Side-chain edits in a minibinder against a nuclear transport factor 2 family protein

The target was a nuclear transport factor 2 family protein from Flavobacteriaceae, possibly a single domain of it. Its site spanned helices and strands rich in methionine and aromatic residues, along with several charged side chains.

Target sequence: MKKITFLLFIFCATHVFSQNMETLKKEAMRDAQAACNATLKEDFKTLLTFTHPNILKAAGGAEIMEEYLKSTFNQMKADGFAYEVAETKAVSDVVKEQNEYRCYVENYNVMRMKDKRITSTSYMLGMYDEKAKKWTFVEAKEMKSSGSIIAYFPDFKTSLEIPENTMKMEDIKE

The binder had 64 residues and met the site with two helices.

Starting sequence: MKSRKEELKELIEIFDRGFKAIDEWIDEYMKDVSKKEREVRRKAVAEHFKQVYDYLKEELKELE

Predicted structure:
């Protein structure tokens, strides 16, 4: 009786854990694609709901960061910049590290810059916000020890093996 | 006809001017923001563009 009850408990717990991780992974795909869509639409308010709180704080808060993004994008558009494609292609398995659910996300981007087109595959580090019940993302390359934003994440360490970004630039025929 | 080096500099300038727009916004609406804090805020915004910016800078560096 006790051994059967213990085995049933172990089975139920592992099944619930597996469903939880699969749900988290599906939510990471949903949230990453929503961030990509917000970028395409220049909906910076929505985009910033998927931006990590430490980045928002560093920028002076979400309302201030929204104005910065608007200013930056408006200037760049006047100079011939435009996103053409932003979509999430894949999500890694979810892991739990330092008491936080994490994954990486593969994004595919196409940008026009004057008479050039830039195509990239880039990786975002996802960190699940338990309070908001949603994922937030940061550029994975910048979370490495030489990255520009690692200083905002003291003691950050990950075992995730995140692939290197790739990028290609091509001439656009007129 | 533009050289490859000149083309890369033009593309990099698109980002540089975009980042300068942050300072112009602060100058107009938030006069008490220090130079050090402006730099921190600029870097936080630049995270969204850093991949492409660094790619262009590295491409230019290889020609110099």
């Amino acid at each position: 009786m006790k051994k059967i009850t213990f085995l049933l408990f172990i089975f139920c717990a592992t099944h619930v854990f597996s469903q939880n991780m699969e749900t988290l992974k599906k939510e990471a795909m949903r949230d990453a694609q929503a961030a990509c869509n917000a970028t395409l639409k220049e909906d910076f308010k929505t985009l910033l709901t998927f931006t990590h709180p430490n980045i928002l704080k560093a920028a002076g808060g979400a309302e201030i960061m929204e104005e910065y993004l608007k200013s930056t994008f408006n200037q760049m558009k006047a100079d011939g910049f435009a996103y053409e494609v932003a979509e999430t292609k894949a999500v890694s398995d979810v892991v739990k590290e330092q008491n936080e659910y994490r994954c990486y996300v593969e994004n595919y981007n196409v940008m026009r810059m004057k008479d050039k087109r830039i195509t990239s595959t880039s990786y975002m580090l996802g960190m699940y916000d338990e309070k908001a019940k949603k994922w937030t993302f940061v550029e994975a390359k910048e979370m490495k020890s030489s990255g520009s934003i690692i200083a905002y994440f003291p003691d950050f360490k990950t075992s995730l093996e995140i692939p290197e970004n790739t990028m290609k630039m091509e001439d656009i025929k007129e | 006809m533009k050289s490859r080096k000149e083309e890369l500099k033009e593309l990099i300038e698109i980002f540089d001017r975009g980042f300068k727009a942050i300072d112009e916004w602060i100058d107009e609406y938030m006069k008490d923001v220090s130079k050090k804090e402006r730099e921190v805020r600029r870097k936080a915004v630049a995270e969204h563009f850093k991949q492409v910016y660094d790619y262009l800078k590295e491409e230019l560096k290889e020609l110099e």

All structures were computed, and each binding change came from a prediction model's score for the interface, not from measurement. Each mutant was made from, and compared with, the working design, meaning the best one so far.

1. V52T and Y55W changed the binder's second helix, where Val52 lay against target Met111 and Met167, and Tyr55 against Met167 and Met169. The mutant scored above the start and became the working design. Both positions kept their partners, Thr52 adding target Ile118 and Trp55 adding Lys168. Broader coverage of these strands may have outweighed the loss of binder Gln51's hydrogen bond to target Ser122.

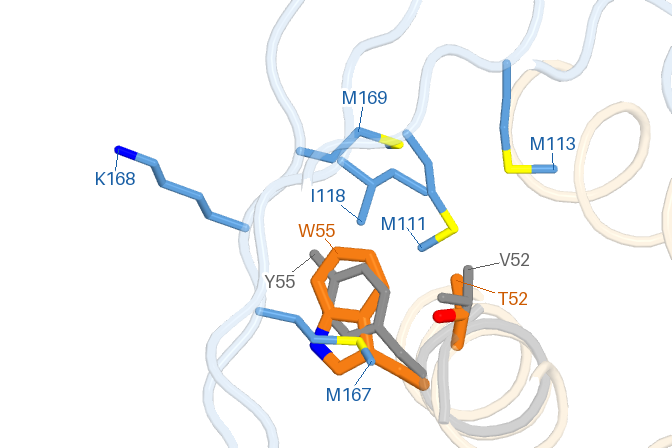
V52T and Y55W, with old side chains in gray, new ones in orange, and target residues including Met111, Ile118 and Met167 in blue. Each close-up shows one of several predicted models, with close polar atoms joined by dashes; a bond that most other predictions lack is treated as absent in the text.

2. R17G and G18Q altered the first helix, where Arg17 touched target Gln75 and formed a salt bridge with Asp79, while the Gly18 backbone hydrogen-bonded to target Thr72. The modelled interaction became much weaker. Gly17 had no stable partner, and Gln18 met target Gln75 and Met76. The lost polar bonds, or added bulk where the helix approached closely, probably contributed.

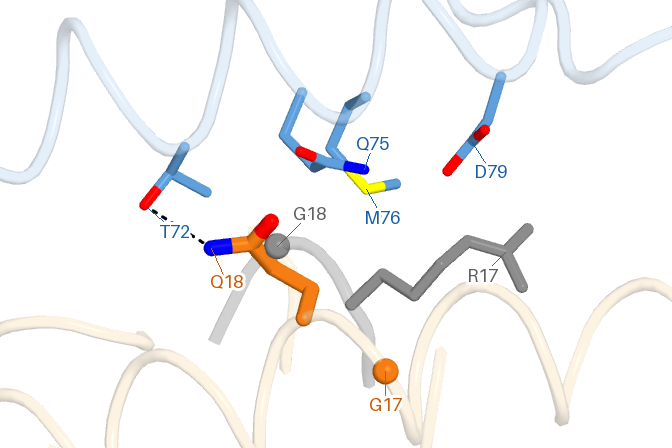
R17G and G18Q beside target Thr72, Gln75, Met76 and Asp79.

3. W25Y and K43Q replaced a tryptophan resting on target Glu67 and Tyr68 and a lysine that grazed Ser148 and Tyr152. The pair was predicted to be beneficial and was carried forward. Tyr25 kept the same neighbours, Gln43 settled against target Ser148, and binder Met30 reached target Tyr68. Closer packing may explain the gain, though neither edit was tested alone.

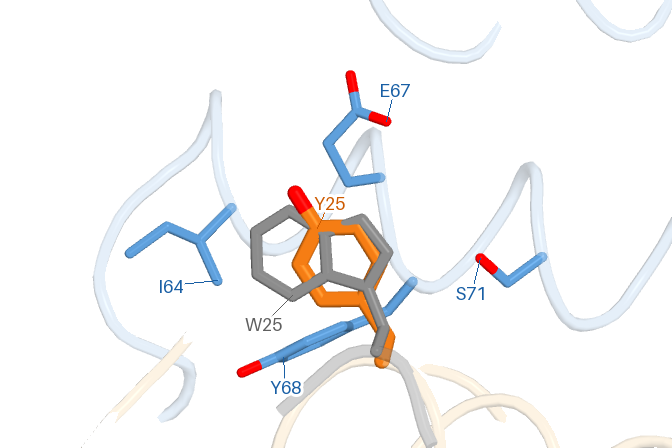
W25Y with target Ile64, Glu67, Tyr68 and Ser71.

4. Q43T and A44Q changed adjacent residues that touched target Ser148 and Met65, respectively. This mutant scored below the working design. Thr43 only brushed Ser148, and Gln44 made glancing contact with target Ile55, Met65, Ser148 and Ile149. A long polar side chain perhaps suited this largely hydrophobic spot less than alanine did.

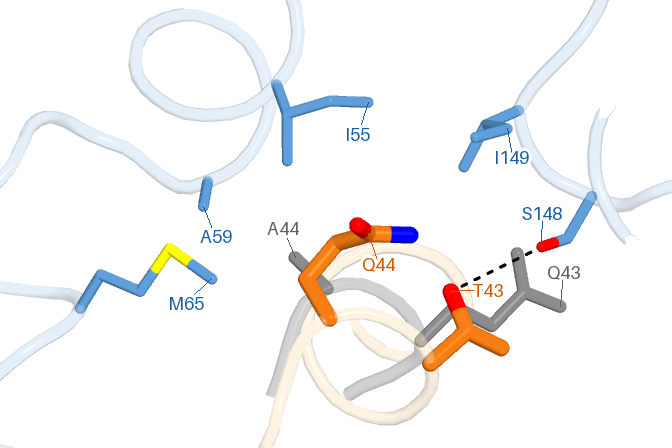
Q43T and A44Q near target Ile55, Met65, Ser148 and Ile149.

5. K50E and D54S both lay near target Glu142, which formed a salt bridge with binder Lys50 and faced the like charge of Asp54. The change was predicted to be neutral and was not kept. Glu50 now sat against Glu142, while Ser54 skimmed target Lys141. Relieving one repulsion may have offset creating another.

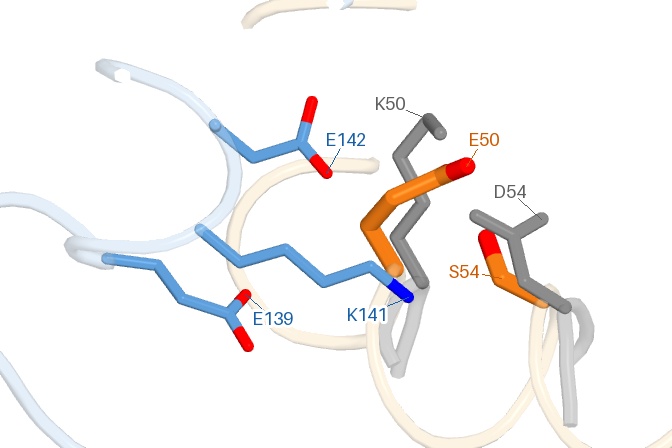
K50E and D54S with target Glu139, Lys141 and Glu142.

6. V45K and F49H replaced a valine touching target Tyr68, Leu69 and Thr72 and a phenylalanine nestled among Phe73, Met76 and Phe81. The mutant was far inferior by the score. Lys45 touched target Tyr68 and hydrogen-bonded to the Ala59 backbone, but His49 retained only Met76. Placing polar groups in this hydrophobic patch probably carried a desolvation cost.

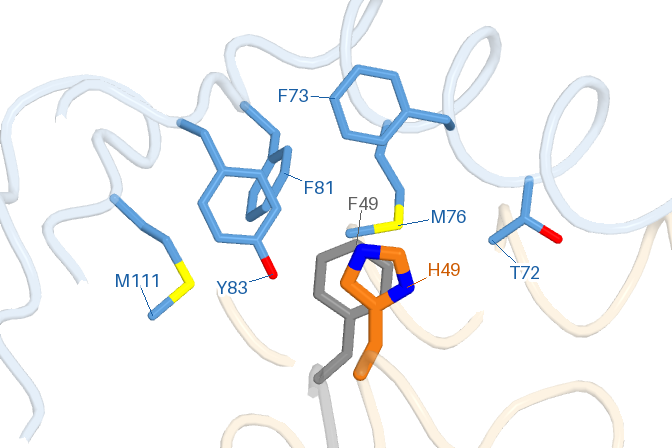
F49H among target Phe73, Met76, Phe81 and their neighbours.

7. Y25F and R41M changed two residues touching target Tyr68. Binder Tyr25 also met target Glu67, and Arg41 hydrogen-bonded to target Tyr68 and the Ala59 backbone. The edits were predicted to weaken binding greatly. Both new side chains preserved the packing, but Met41 made neither hydrogen bond. That loss was a plausible cause, although the missing tyrosine hydroxyl could also have mattered.

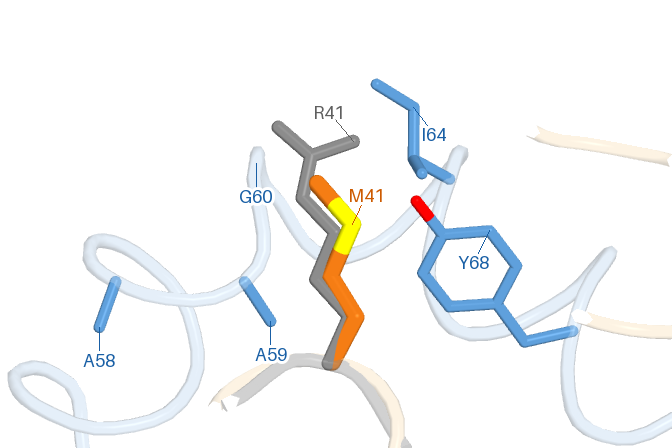
R41M beside target Ala59, Ile64 and Tyr68.

8. A21P and V40L replaced an alanine next to target Ser71 and a valine against Ala58 and Tyr152. The modelled interaction got weaker. Pro21 still touched Ser71, Leu40 exchanged Ala58 for target Ser148, and binder Ile26 and Met30 lost target Tyr68. Proline lacks a backbone amide hydrogen and may have distorted the first helix.

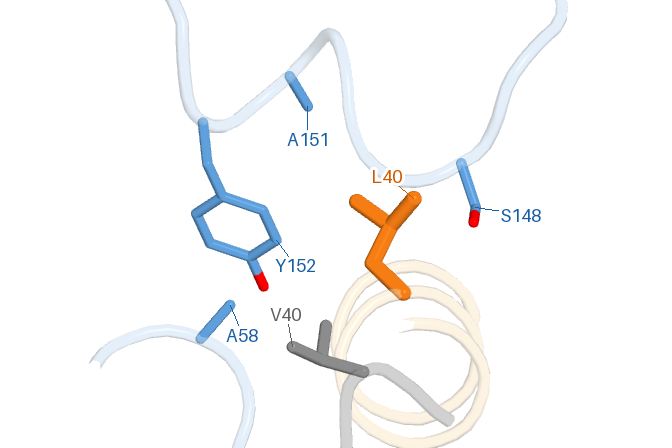
V40L with target Ala58, Ser148, Ala151 and Tyr152.

9. E7D and R17I edited the salt-bridge partners of target Lys116 and Asp79, respectively. The mutant scored far below the working design. Asp7 kept its bridge, whereas Ile17 lay against target Gln75 and Asp79 with no charge to offer. As with mutant 2, this suggested that the ion pair with Asp79 mattered.

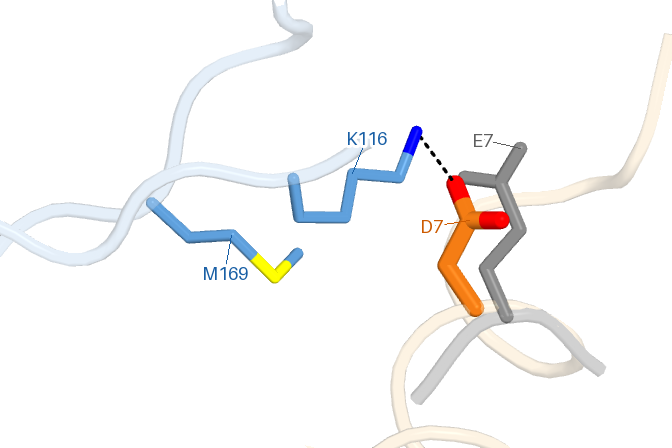
E7D near target Lys116 and Met169.

10. F15W and R41Y enlarged a ring lying on target Met76 and Met113 and replaced the arginine bonded to Ala59 and Tyr68. The pair was predicted to be strongly deleterious. The binder could not be placed reliably, so no contacts were available to explain the result.

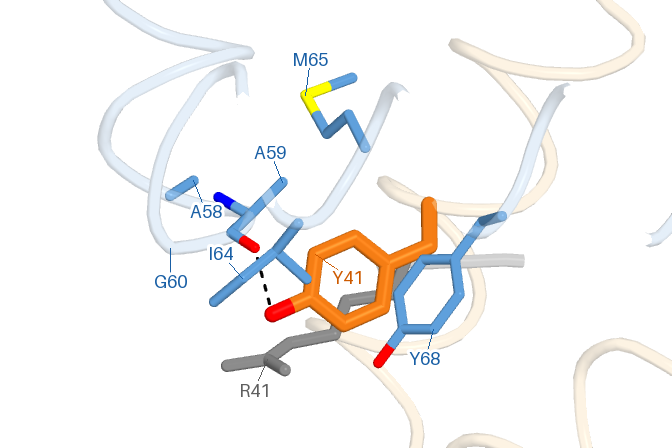
R41Y with target Ala59, Ile64, Met65 and Tyr68.

11. Q43H and F49M changed the glutamine on target Ser148 and the ring among Phe73, Met76 and Phe81. The result was inferior by the score. His43 hydrogen-bonded to Ser148 and Met49 kept the ring's partners, but binder Lys50 lost its salt bridge to target Glu142. A flexible chain may have filled the aromatic patch less well, though the contacts left the cause unclear.

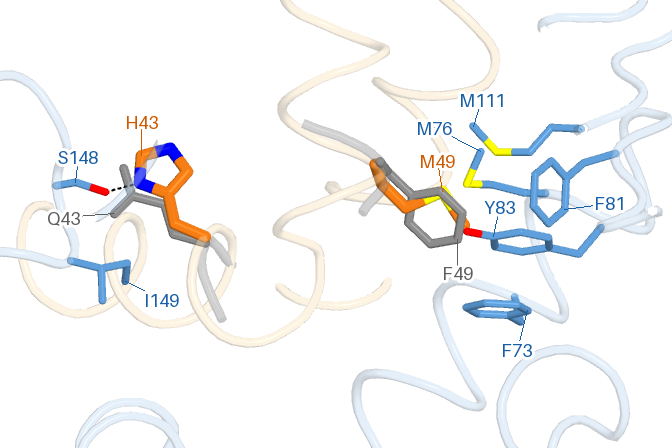
Q43H and F49M with target Phe73, Met76, Phe81 and Ser148.

12. E10Y and R41L replaced the glutamate paired with target Lys114 and the arginine bonded to Ala59 and Tyr68. Predicted binding weakened sharply. Tyr10 leaned on Lys114, and Leu41 touched target Ala59, Ile64, Met65 and Tyr68. Binder Gly18 also lost its hydrogen bond to target Thr72. Extra packing apparently did not repay the lost polar interactions.

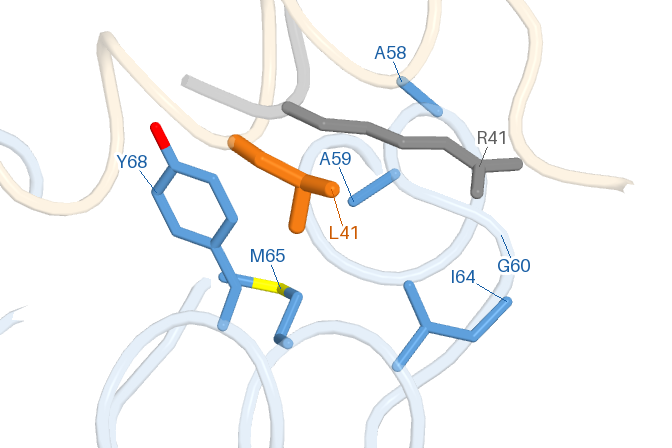
R41L among target Ala59, Ile64, Met65 and Tyr68.

13. R41W and E47M exchanged that same arginine and a glutamate that touched target Val138 and hydrogen-bonded to the Glu139 backbone. The mutant scored far below the working design. Trp41 kept a hydrogen bond to target Ala59 but not to Tyr68, and Met47 scarcely reached target Thr51 and Glu139. The bond to Ala59 alone may have been insufficient.

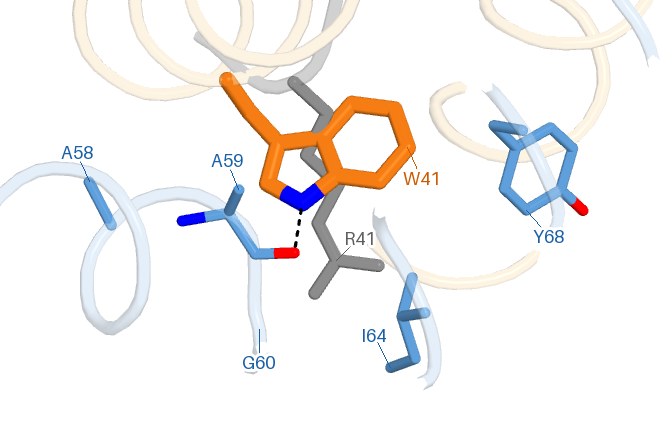
R41W beside target Ala59, Ile64 and Tyr68.

14. F15M and R41S changed the phenylalanine on target Met76 and Met113 and the arginine linking Ala59 and Tyr68. The modelled interaction became far weaker. Met15 retained both methionines, while Ser41 only grazed Ala59. Serine was probably too short to take over the arginine's role.

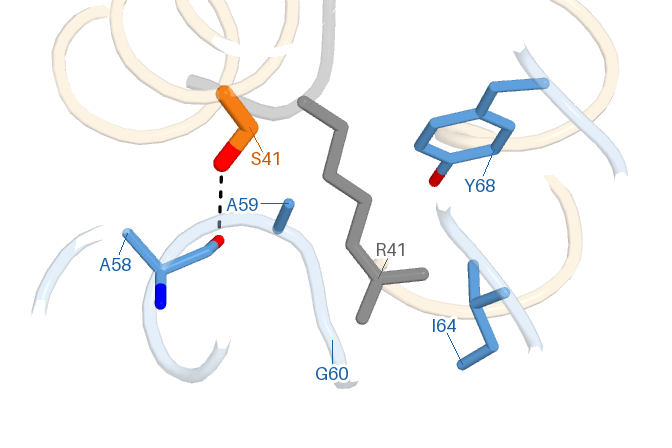
R41S with target Ala58, Ala59 and Tyr68.

15. E7W and L11V replaced the glutamate paired with target Lys116 and a leucine against Met113 and Lys116. The edits were predicted to be highly deleterious. Trp7 touched target Met113, Lys116 and Met169 and hydrogen-bonded to Asp115, but the salt bridge was gone. Val11 no longer reached Lys116, and binder Ile14 lost Met113. Either the missing charge or the thinner packing could have been responsible.

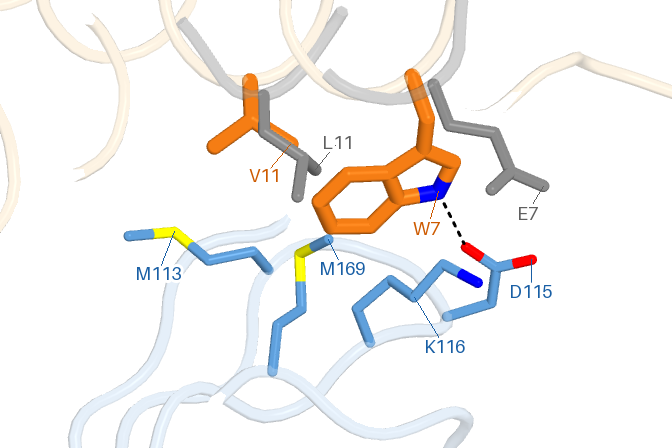
E7W and L11V near target Met113, Asp115, Lys116 and Met169.

16. E47L and F49Y changed the glutamate on target Val138 and Glu139 and the ring among Phe73, Met76 and Phe81. The mutant was superior by the score and became the working design. Binder Leu47 met target Ile55, Glu142 and Ile149, Tyr49 lay against target Thr72, Met76 and Phe81, and binder Phe15 also reached Phe81. The gain plausibly came from trading an acid near target glutamates for hydrophobic contact while retaining a ring at position 49, but the edits were not separated.

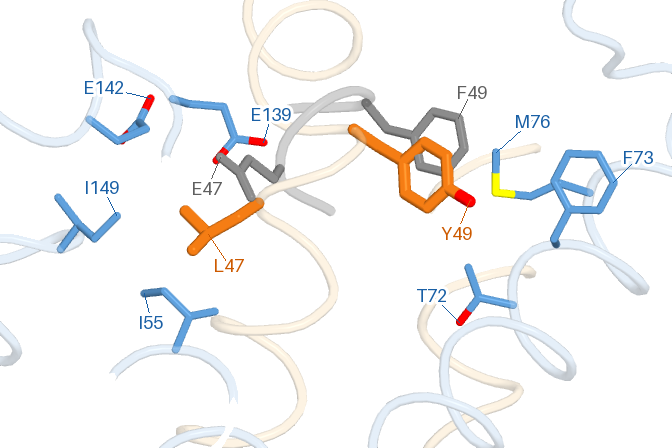
E47L and F49Y with target Ile55, Thr72, Met76, Glu139 and Ile149.

Mutant 16 was the best design overall. It carried W25Y, K43Q, E47L, F49Y, V52T and Y55W, and scored far above the start, with a confidently predicted interface.

Final sequence: MKSRKEELKELIEIFDRGFKAIDEYIDEYMKDVSKKEREVRRQAVALHYKQTYDWLKEELKELE

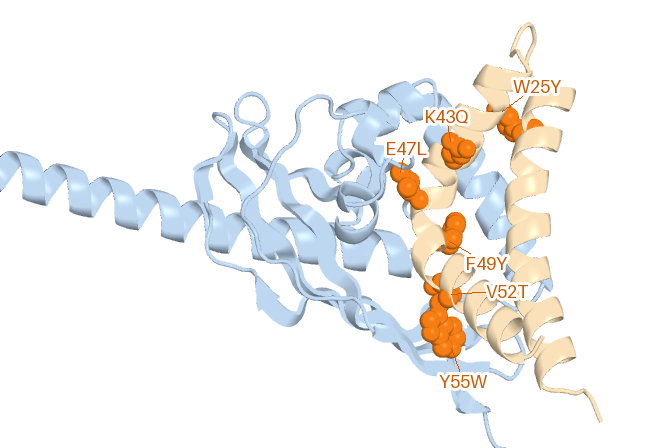
The final complex, with the target in pale blue, the binder in pale orange and side chains that differ from the start as orange spheres.

The predictions favored a hydrophobic interface secured by specific polar bonds, although paired edits left each position's role an inference. On the binder, they favored Arg41 hydrogen-bonded to target Tyr68, since every mutant lacking it scored far lower. They also favored Arg17 opposite target Asp79, and acids at binder positions 7 and 10 opposite target Lys116 and Lys114.

For packing, the preferred binder had phenylalanine or tyrosine at 49 against target Met76 and Phe81, and leucine at 47 against target Ile55 and Ile149. Its Thr52 and Trp55 covered the methionine-rich strands, while Tyr25 met target Tyr68. The predictions disfavored exchanging these salt bridges or the bond to Tyr68 for bulk, placing polar residues at binder positions 45 and 49, enlarging Gly18 or Ala44, and putting proline in the first helix.